# Learning a protein surface one mutation at a time: a binder for agmatine deiminase

The surface to be covered is a patch of mixed character. Target helices supply oily residues (I30, L34, L38, V41, L42) alongside E37, Q33, H45 and W63. Loops around them add acidic D11 and D31, plus H9, M13, V14 and F46. A partner here meets grease, negative charge and histidine side by side.

The target is agmatine deiminase from Prevotella sp. P5-64, possibly one domain of it. All structures and binding outcomes below are computed predictions; none was measured in a laboratory.

Target sequence: MGQAEKCGHSDGMVRYVEPGHIVINNYADIDEQLREELLKVLRLHFSKISELQYGKYARMNSWAHINFLRVGNFLLVPQIGIASDTVAIEQLKEIYRDCEVVPCEAKGIVAKGGAFNCVSWNIKE

The binder is a 69-residue miniprotein. In its modelled starting pose, helix 1 lies near target residues I30, D31, Q33, L34 and M13, while helix 2 lies near E37, L38, V41, L42, H45 and F46.

Starting binder sequence: SRRRRRARLVERIIDAYSVFFERHGRSVPAEHRAFARSLLRLALRIAERDGFPDAVERARRVLRRFFGD

This is the structural model for those sequences.
Amino acid sequence: MGQAEKCGHSDGMVRYVEPGHIVINNYADIDEQLREELLKVLRLHFSKISELQYGKYARMNSWAHINFLRVGNFLLVPQIGIASDTVAIEQLKEIYRDCEVVPCEAKGIVAKGGAFNCVSWNIKE
Amino acid sequence: SRRRRRARLVERIIDAYSVFFERHGRSVPAEHRAFARSLLRLALRIAERDGFPDAVERARRVLRRFFGD
Repeated sequence: MGQAEKCGHSDGMVRYVEPGHIVINNYADIDEQLREELLKVLRLHFSKISELQYGKYARMNSWAHINFLRVGNFLLVPQIGIASDTVAIEQLKEIYRDCEVVPCEAKGIVAKGGAFNCVSWNIKE
Repeated sequence: SRRRRRARLVERIIDAYSVFFERHGRSVPAEHRAFARSLLRLALRIAERDGFPDAVERARRVLRRFFGD
């Protein structure tokens, strides 16, 4: 079972998928040097690292999709009206195969700054 | 800019783990402590290299306080 998200995470950087498997934000779209440095550290701690990557659909606010809310087996992924909205859903479905990934309108929820702040916790035993 | 994004990442790591360890302290499992230490050290390295002196001081303080570094 997942062990890690109860213990805190850097919002907007890393999310836990399952034991040994994490997903990181779209650093490949933003800053290749930073991506390589982060991966060197992460590989010391995780055997499988998935990366969000939006390519030509990347926008300044695409960073926000990783801040989804996890409730049981549901991932509530913020939709903010940008080109990466649907790409993020597709990628998270492939990464979180055991979850139901749900697009959620950020404007339909009282949001501080227009996006969710999401924290997922998996309690060990 | 890249510099601003790097500064933001560094600050998020430091802030997140400062709050987290203040709240949970010694109850944090060893593997999660090791990961947090690695991320804080990465944040320190970036802050030193790219010239974020307030972040350098903060990262060093967190590492000393919670990890004895």

Each trial changes the best design so far. Try to answer each question before reading on.

## Trial 1: L9Q, F35L, L42R

What happens when helix 1 swaps an oily leucine for polar glutamine (L9Q), while helix 2 trades an aromatic ring for leucine (F35L) and a leucine for charged arginine (L42R)?

Prediction: this is a far poorer predicted binder, so the starting design stays. Before, L9 touched the target's M13 and L34, F35 covered L42, H45 and F46, and L42 sat against E37, L38 and V41. The variant has no reliable modelled pose, so its new contacts cannot be read. Losing oily surface at three sites may be to blame, but the trial cannot separate them.

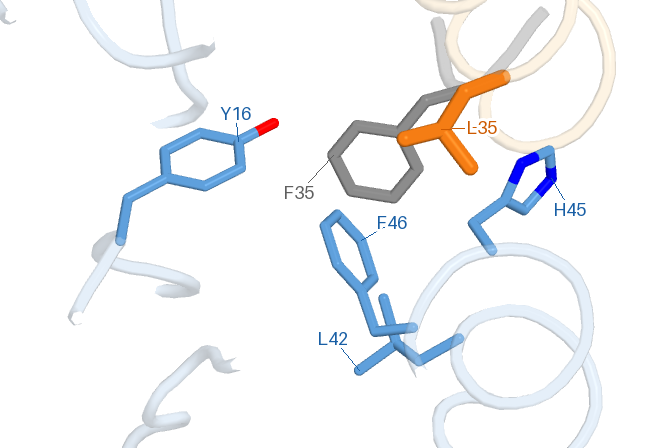
Close-up of F35L laid onto the earlier design's pose, with the old side chain gray, the new one orange and target residues Y16, L42, H45 and F46 blue. Throughout, dashed lines are the polar contacts of just the one model drawn; some don't hold up in repeat predictions, and the text doesn't count them.

## Trial 2: F20L, V28L

Does it matter if a phenylalanine late in helix 1 becomes leucine (F20L) and a loop valine becomes the slightly larger leucine (V28L)?

Prediction: hardly at all; the variant is predicted to bind about as well, and the starting design is kept. F20 rested on the target's C7 and G8, whereas L20 rests on H9. Residue 28 has no lasting contact either way. One modest oily contact seems to have replaced another.

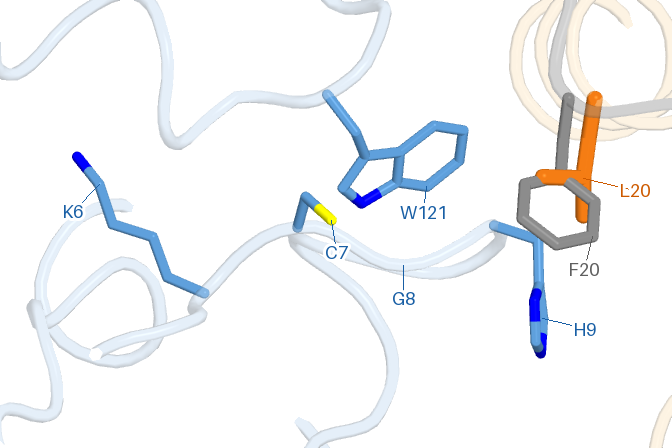
Close-up of F20L with target residues K6, C7, G8, H9 and W121.

## Trial 3: R2Y, E31Q

Near the start of helix 1, a positive arginine becomes an aromatic tyrosine (R2Y); in helix 2, a negative glutamate becomes neutral glutamine (E31Q). Is either change noticeable?

Prediction: the pair is predicted to bind far worse, and the starting design remains the best. Yet R2 had only a slight contact with the target's D31, and E31 had none that lasted. With no dependable pose for the variant, the contacts do not explain so large a drop.

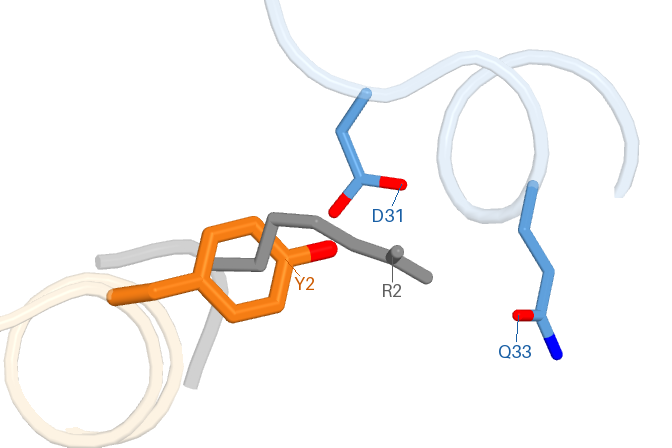
Close-up of R2Y laid onto the earlier design's pose, with target residues D31 and Q33.

## Trial 4: R5L, F20G

Now helix 1 exchanges a charged arginine for oily leucine (R5L) and a bulky phenylalanine for glycine, which has no side chain (F20G). Does the binder gain or lose?

Prediction: it is a far better predicted binder, and both mutations carry forward. R5 had touched only the target's I30; L5 reaches Y27, I30 and L34. F20 gives up C7 and G8, leaving G20 with a faint contact to W121. The pose shifts, and the binder's R6 now also touches L34. Leucine plausibly suits this oily spot better, though the two mutations came together and cannot be credited separately.

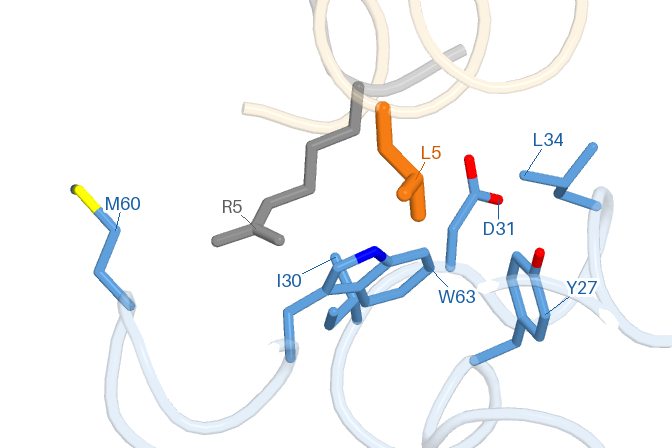
Close-up of R5L with target residues Y27, I30, D31, L34, M60 and W63.

## Trial 5: R12L

In the middle of helix 1, a positive arginine becomes a neutral, oily leucine. Can the interface spare the charge?

Prediction: the variant is predicted to bind worse, so R12 stays. It had formed a salt bridge, a contact between opposite charges, with the target's D11, plus a hydrogen bond to that residue's backbone. L12 still touches D11 but can do neither. The lost charge pairing probably matters, although the pose also shifts.

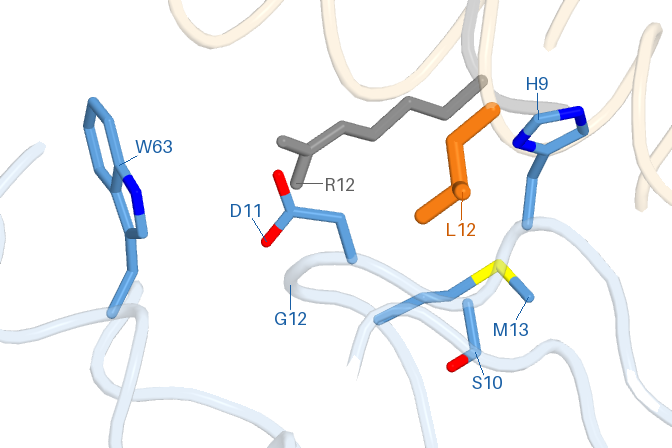
Close-up of R12L with target residues H9, S10, D11, G12, M13 and W63.

## Trial 6: F35N

Here is helix 2's phenylalanine again, this time changed alone, to small, polar asparagine. What does the ring contribute?

Prediction: a great deal, it seems: this is a far poorer predicted binder, and F35 is retained. The ring covered the target's H9, L42, H45 and F46. The asparagine variant yields no trustworthy pose. Asparagine offers much less oily surface, a likely reason for the drop.

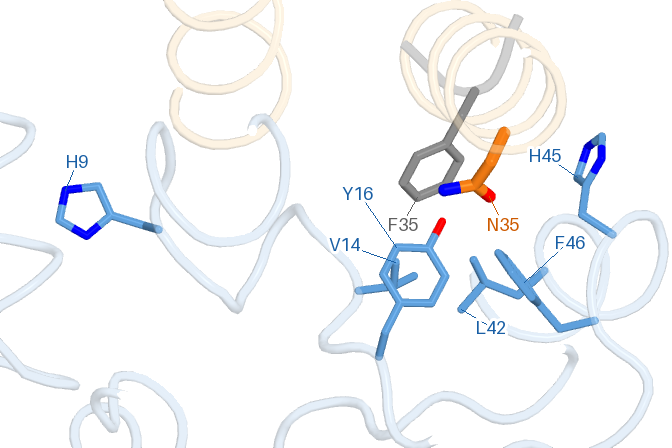
Close-up of F35N with target residues H9, V14, Y16, L42, H45 and F46.

## Trial 7: G20F, F52L

What if the phenylalanine returns to position 20 in helix 1 (G20F), while a loop phenylalanine becomes leucine (F52L)?

Prediction: the variant is predicted to bind far worse, so G20 and F52 stay. F20 regains the target's C7 and G8, but the pose shifts: the binder's L5 loses Y27 and L34, and R6 loses its hydrogen bond to Q33. Residue 52 has no steady target contact before or after. Bulk at position 20 may force a less favorable placement, though F52L was not tested apart.

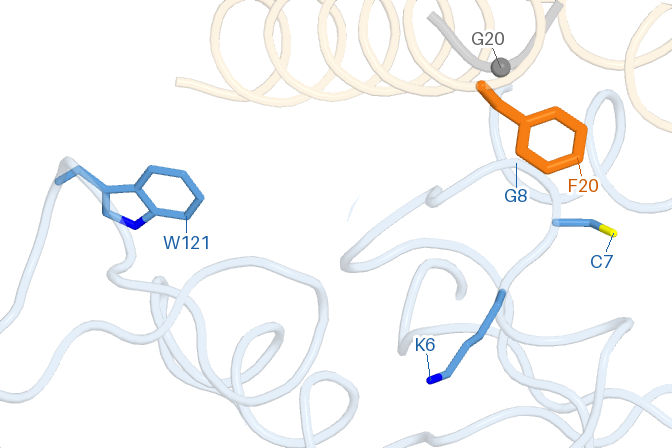
Close-up of G20F with target residues K6, C7, G8 and W121.

## Trial 8: F35Y, S38I

Helix 2 keeps an aromatic ring but gains a hydroxyl (F35Y), and a small polar serine becomes oily isoleucine (S38I). Is this a fair exchange?

Prediction: not in the model, which makes it a far poorer predicted binder; the best design so far is unchanged. F35 had covered H9, L42, H45 and F46 of the target, and S38 had hydrogen-bonded to H45. No reliable pose emerges for the pair. Isoleucine's side chain cannot make that hydrogen bond, a possible cause, but the tyrosine's share is unknown.

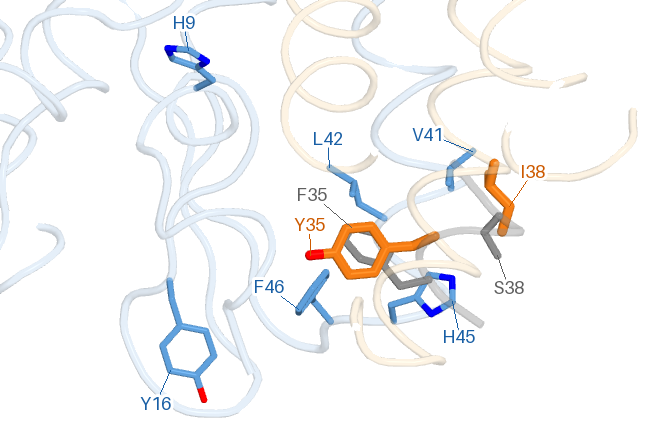
Close-up of F35Y and S38I with target residues H9, Y16, V41, L42, H45 and F46.

## Trial 9: R8Y, F21L, R49S

Three mutations arrive together: arginine to tyrosine (R8Y) and phenylalanine to leucine (F21L) in helix 1, and arginine to serine (R49S) in helix 2. Where does the balance fall?

Prediction: the trio is predicted to bind worse and is not kept. R8's faint contact with the target's W63 disappears, F21's packing against W121 weakens, and R49's salt bridge with E37 is gone. The shifted pose gives binder residues L9, A16 and Y17 new contacts with Y27, H9 and S10, respectively, while L5 loses Y27 and R6 its hydrogen bond to Q33. Uncharged serine cannot replace the salt bridge, which may be part of the cost.

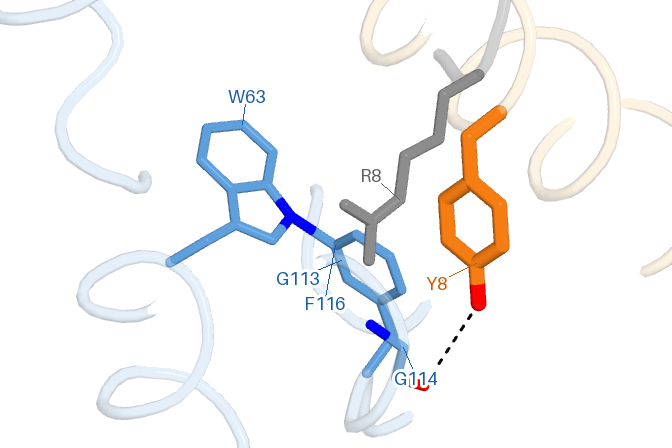
Close-up of R8Y with target residues W63, G113, G114 and F116.

## Trial 10: A16H

A tiny alanine in helix 1 becomes histidine, larger and able to hydrogen-bond. Is a new contact enough to help?

Prediction: the two designs come out about level, and A16 is kept. Alanine only grazed the target's G8, V119 and W121; H16 rests on S120 and hydrogen-bonds to W121. The pose shifts as well, so the new contacts may be offset by small changes elsewhere.

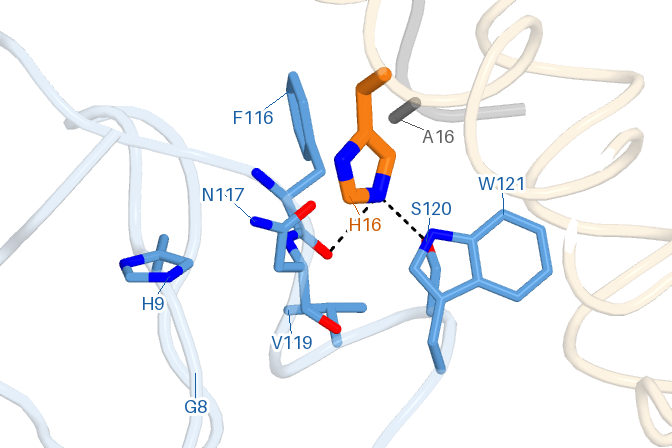
Close-up of A16H with target residues G8, H9, F116, N117, V119, S120 and W121.

## Trial 11: R4I, L39R

Charge leaves one helix and enters the other: arginine to isoleucine in helix 1 (R4I), leucine to arginine in helix 2 (L39R). How does the surface respond?

Prediction: the variant is a much poorer predicted binder, so both original residues remain. R4 had a slight contact with the target's M60; L39 lightly touched M13, L38, V41 and L42. The new pose is too uncertain to read. A charged arginine among those oily residues is a plausible problem, but R4I is not ruled out.

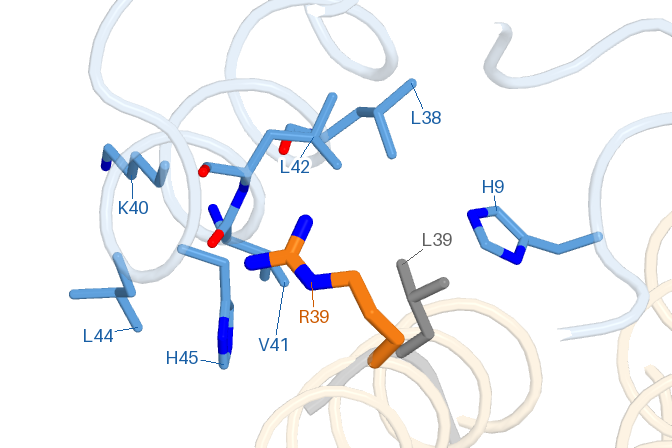
Close-up of L39R laid onto the earlier design's pose, with target residues H9, L38, K40, V41, L42, L44 and H45.

## Trial 12: L9Q

The leucine-to-glutamine change in helix 1 now appears by itself. Does position 9 need an oily side chain?

Prediction: apparently not strictly, since predicted binding is nearly unchanged; L9 nevertheless stays. L9 touched the target's M13 and L34. Q9 touches both, adds Y27 and hydrogen-bonds to it. In the shifted pose F35 gains I22, but L5 loses Y27 and L34, and R6 loses L34. These gains and losses may roughly cancel.

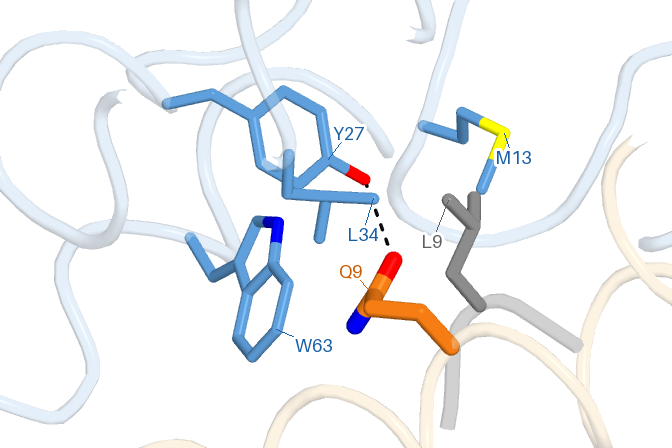
Close-up of L9Q with target residues M13, Y27, L34 and W63.

## Trial 13: S38D

In helix 2, a small neutral serine becomes negatively charged aspartate. What might a charge do here?

Prediction: the variant is predicted to bind better, and D38 carries forward. Serine both packed against the target's H45 and hydrogen-bonded to it; aspartate keeps the hydrogen bond alone. The contact count therefore does not explain the gain. One possibility is that a negative charge suits histidine, which can carry a positive one.

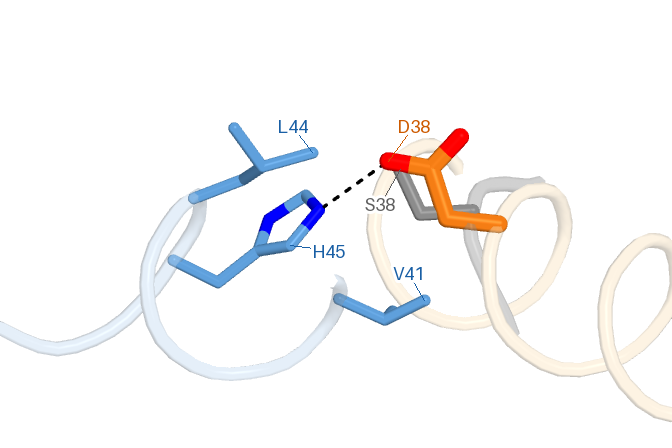
Close-up of S38D with target residues V41, L44 and H45.

## Trial 14: R2A, H32W, L42M

Can helix 1 lose an arginine (R2A) while helix 2 takes on a large tryptophan (H32W) and swaps leucine for methionine (L42M)?

Prediction: the combination is predicted to bind far worse, and none of it is kept. A2 still touches the target's D31, as R2 did. W32 gains F46, where H32 had no steady contact. M42 keeps L38 and V41 but loses E37. The pose shifts, yet these modest differences do not account for such a large decline.

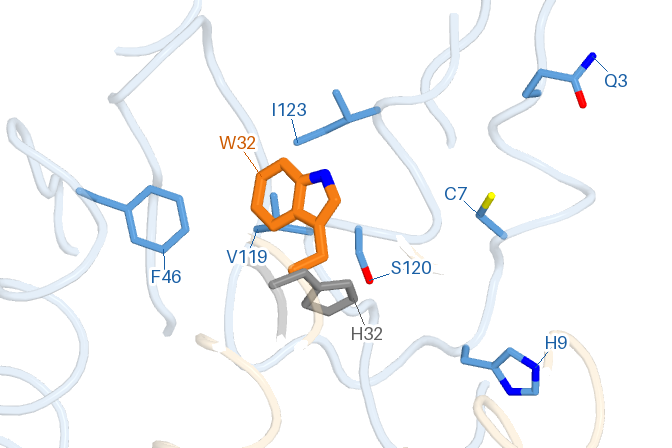
Close-up of H32W with target residues Q3, C7, H9, F46, V119, S120 and I123.

## Trial 15: R6M, R8N, H24F

Helix 1 loses two arginines, one to oily methionine (R6M) and one to polar asparagine (R8N), and a histidine becomes phenylalanine (H24F). What follows?

Prediction: this is a far poorer predicted binder, and the best design so far stands. R6 had a salt bridge with the target's D31, a hydrogen bond to Q33 and contact with L34; M6 retains only L34. R8's faint touch on W63 and H24's packing against W121 vanish. As the pose shifts, L5 loses Y27 and L34, while R49 moves its salt bridge from E37 to D31 and R45 pairs with E37. Losing R6's charge is a likely cost, but not an isolated one.

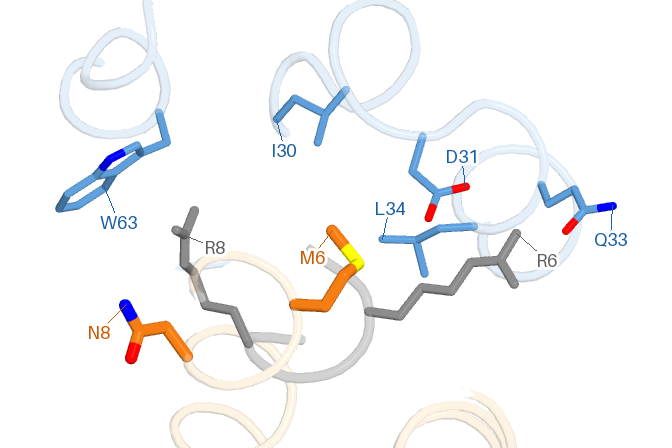
Close-up of R6M and R8N with target residues I30, D31, Q33, L34 and W63.

## Trial 16: L9S, A16H, F35Y

Helix 1 takes a small polar serine (L9S) and a histidine (A16H), while helix 2 gains a tyrosine (F35Y). How do they behave as a set?

Prediction: together they make a better predicted binder, and all three carry forward. S9 keeps only faint contact with the target's I30 and L34. H16 and Y35, however, each hydrogen-bond to D11, and so does the binder's Y17. Y35 also covers V14, H45 and F46, giving up L42. R6 gains Q33 and R12 gains W63, while R2 loses D31 and L5 loses Y27 and I30. The new polar contacts around D11 may outweigh the losses, but no single mutation can claim the gain.

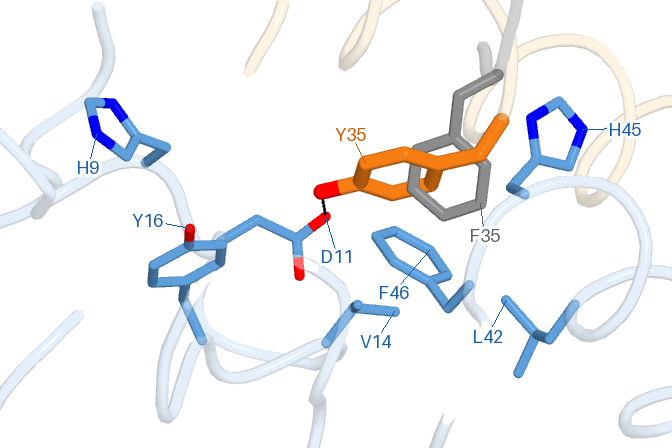
Close-up of F35Y with target residues H9, D11, V14, Y16, L42, H45 and F46.

## The best design overall

The best design is the one from trial 16. It carries R5L, L9S, A16H, F20G, F35Y and S38D, and is predicted to bind far better than the starting design, with a confidently modelled interface.

Final binder sequence: SRRRLRARSVERIIDHYSVGFERHGRSVPAEHRAYARDLLRLALRIAERDGFPDAVERARRVLRRFFGD

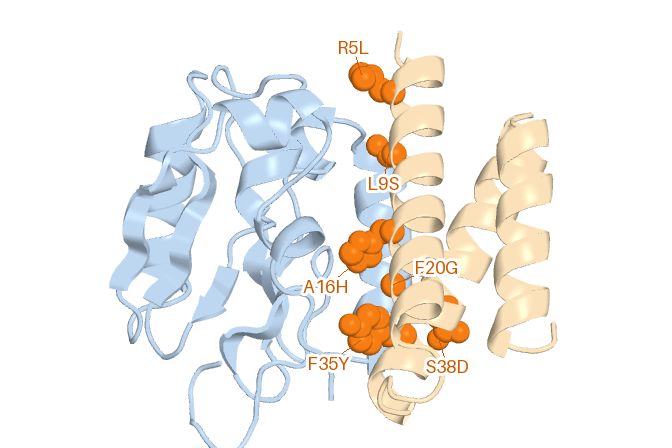
The whole final complex, with the target pale blue, the binder pale orange and the side chains that differ from the start shown as orange spheres.

## What this target wants from a binder

The predictions favor positive charge where the binder meets acidic target residues. R6 pairs with D31 and R49 with E37 in the final model, and mixed trials that removed either arginine did worse. R12 is the clearest case, because replacing it alone hurt; its partner was D11 then, and it rests on W63 in the final pose.

Position 35 favors an aromatic ring. Asparagine alone was far worse, and leucine failed in company. Tyrosine did poorly beside S38I but well beside L9S and A16H, so its value seems to depend on its surroundings. Position 38 favors aspartate, which hydrogen-bonds to H45.

Leucines at 39 and 42 suit the oily stretch around L38 and V41; arginine at either site appeared only in much poorer combinations. Position 9 is tolerant, and histidine at 16 is neutral alone but part of a successful set.

The predictions advise against bulk at position 20, although F52L clouds that test, and against trading away charge near D11, D31 or E37. Leucine at 5 arrived together with glycine at 20, so its own worth remains open. Finally, position 2 calls for caution: both mixtures that changed it fared far worse, for reasons the contacts do not reveal.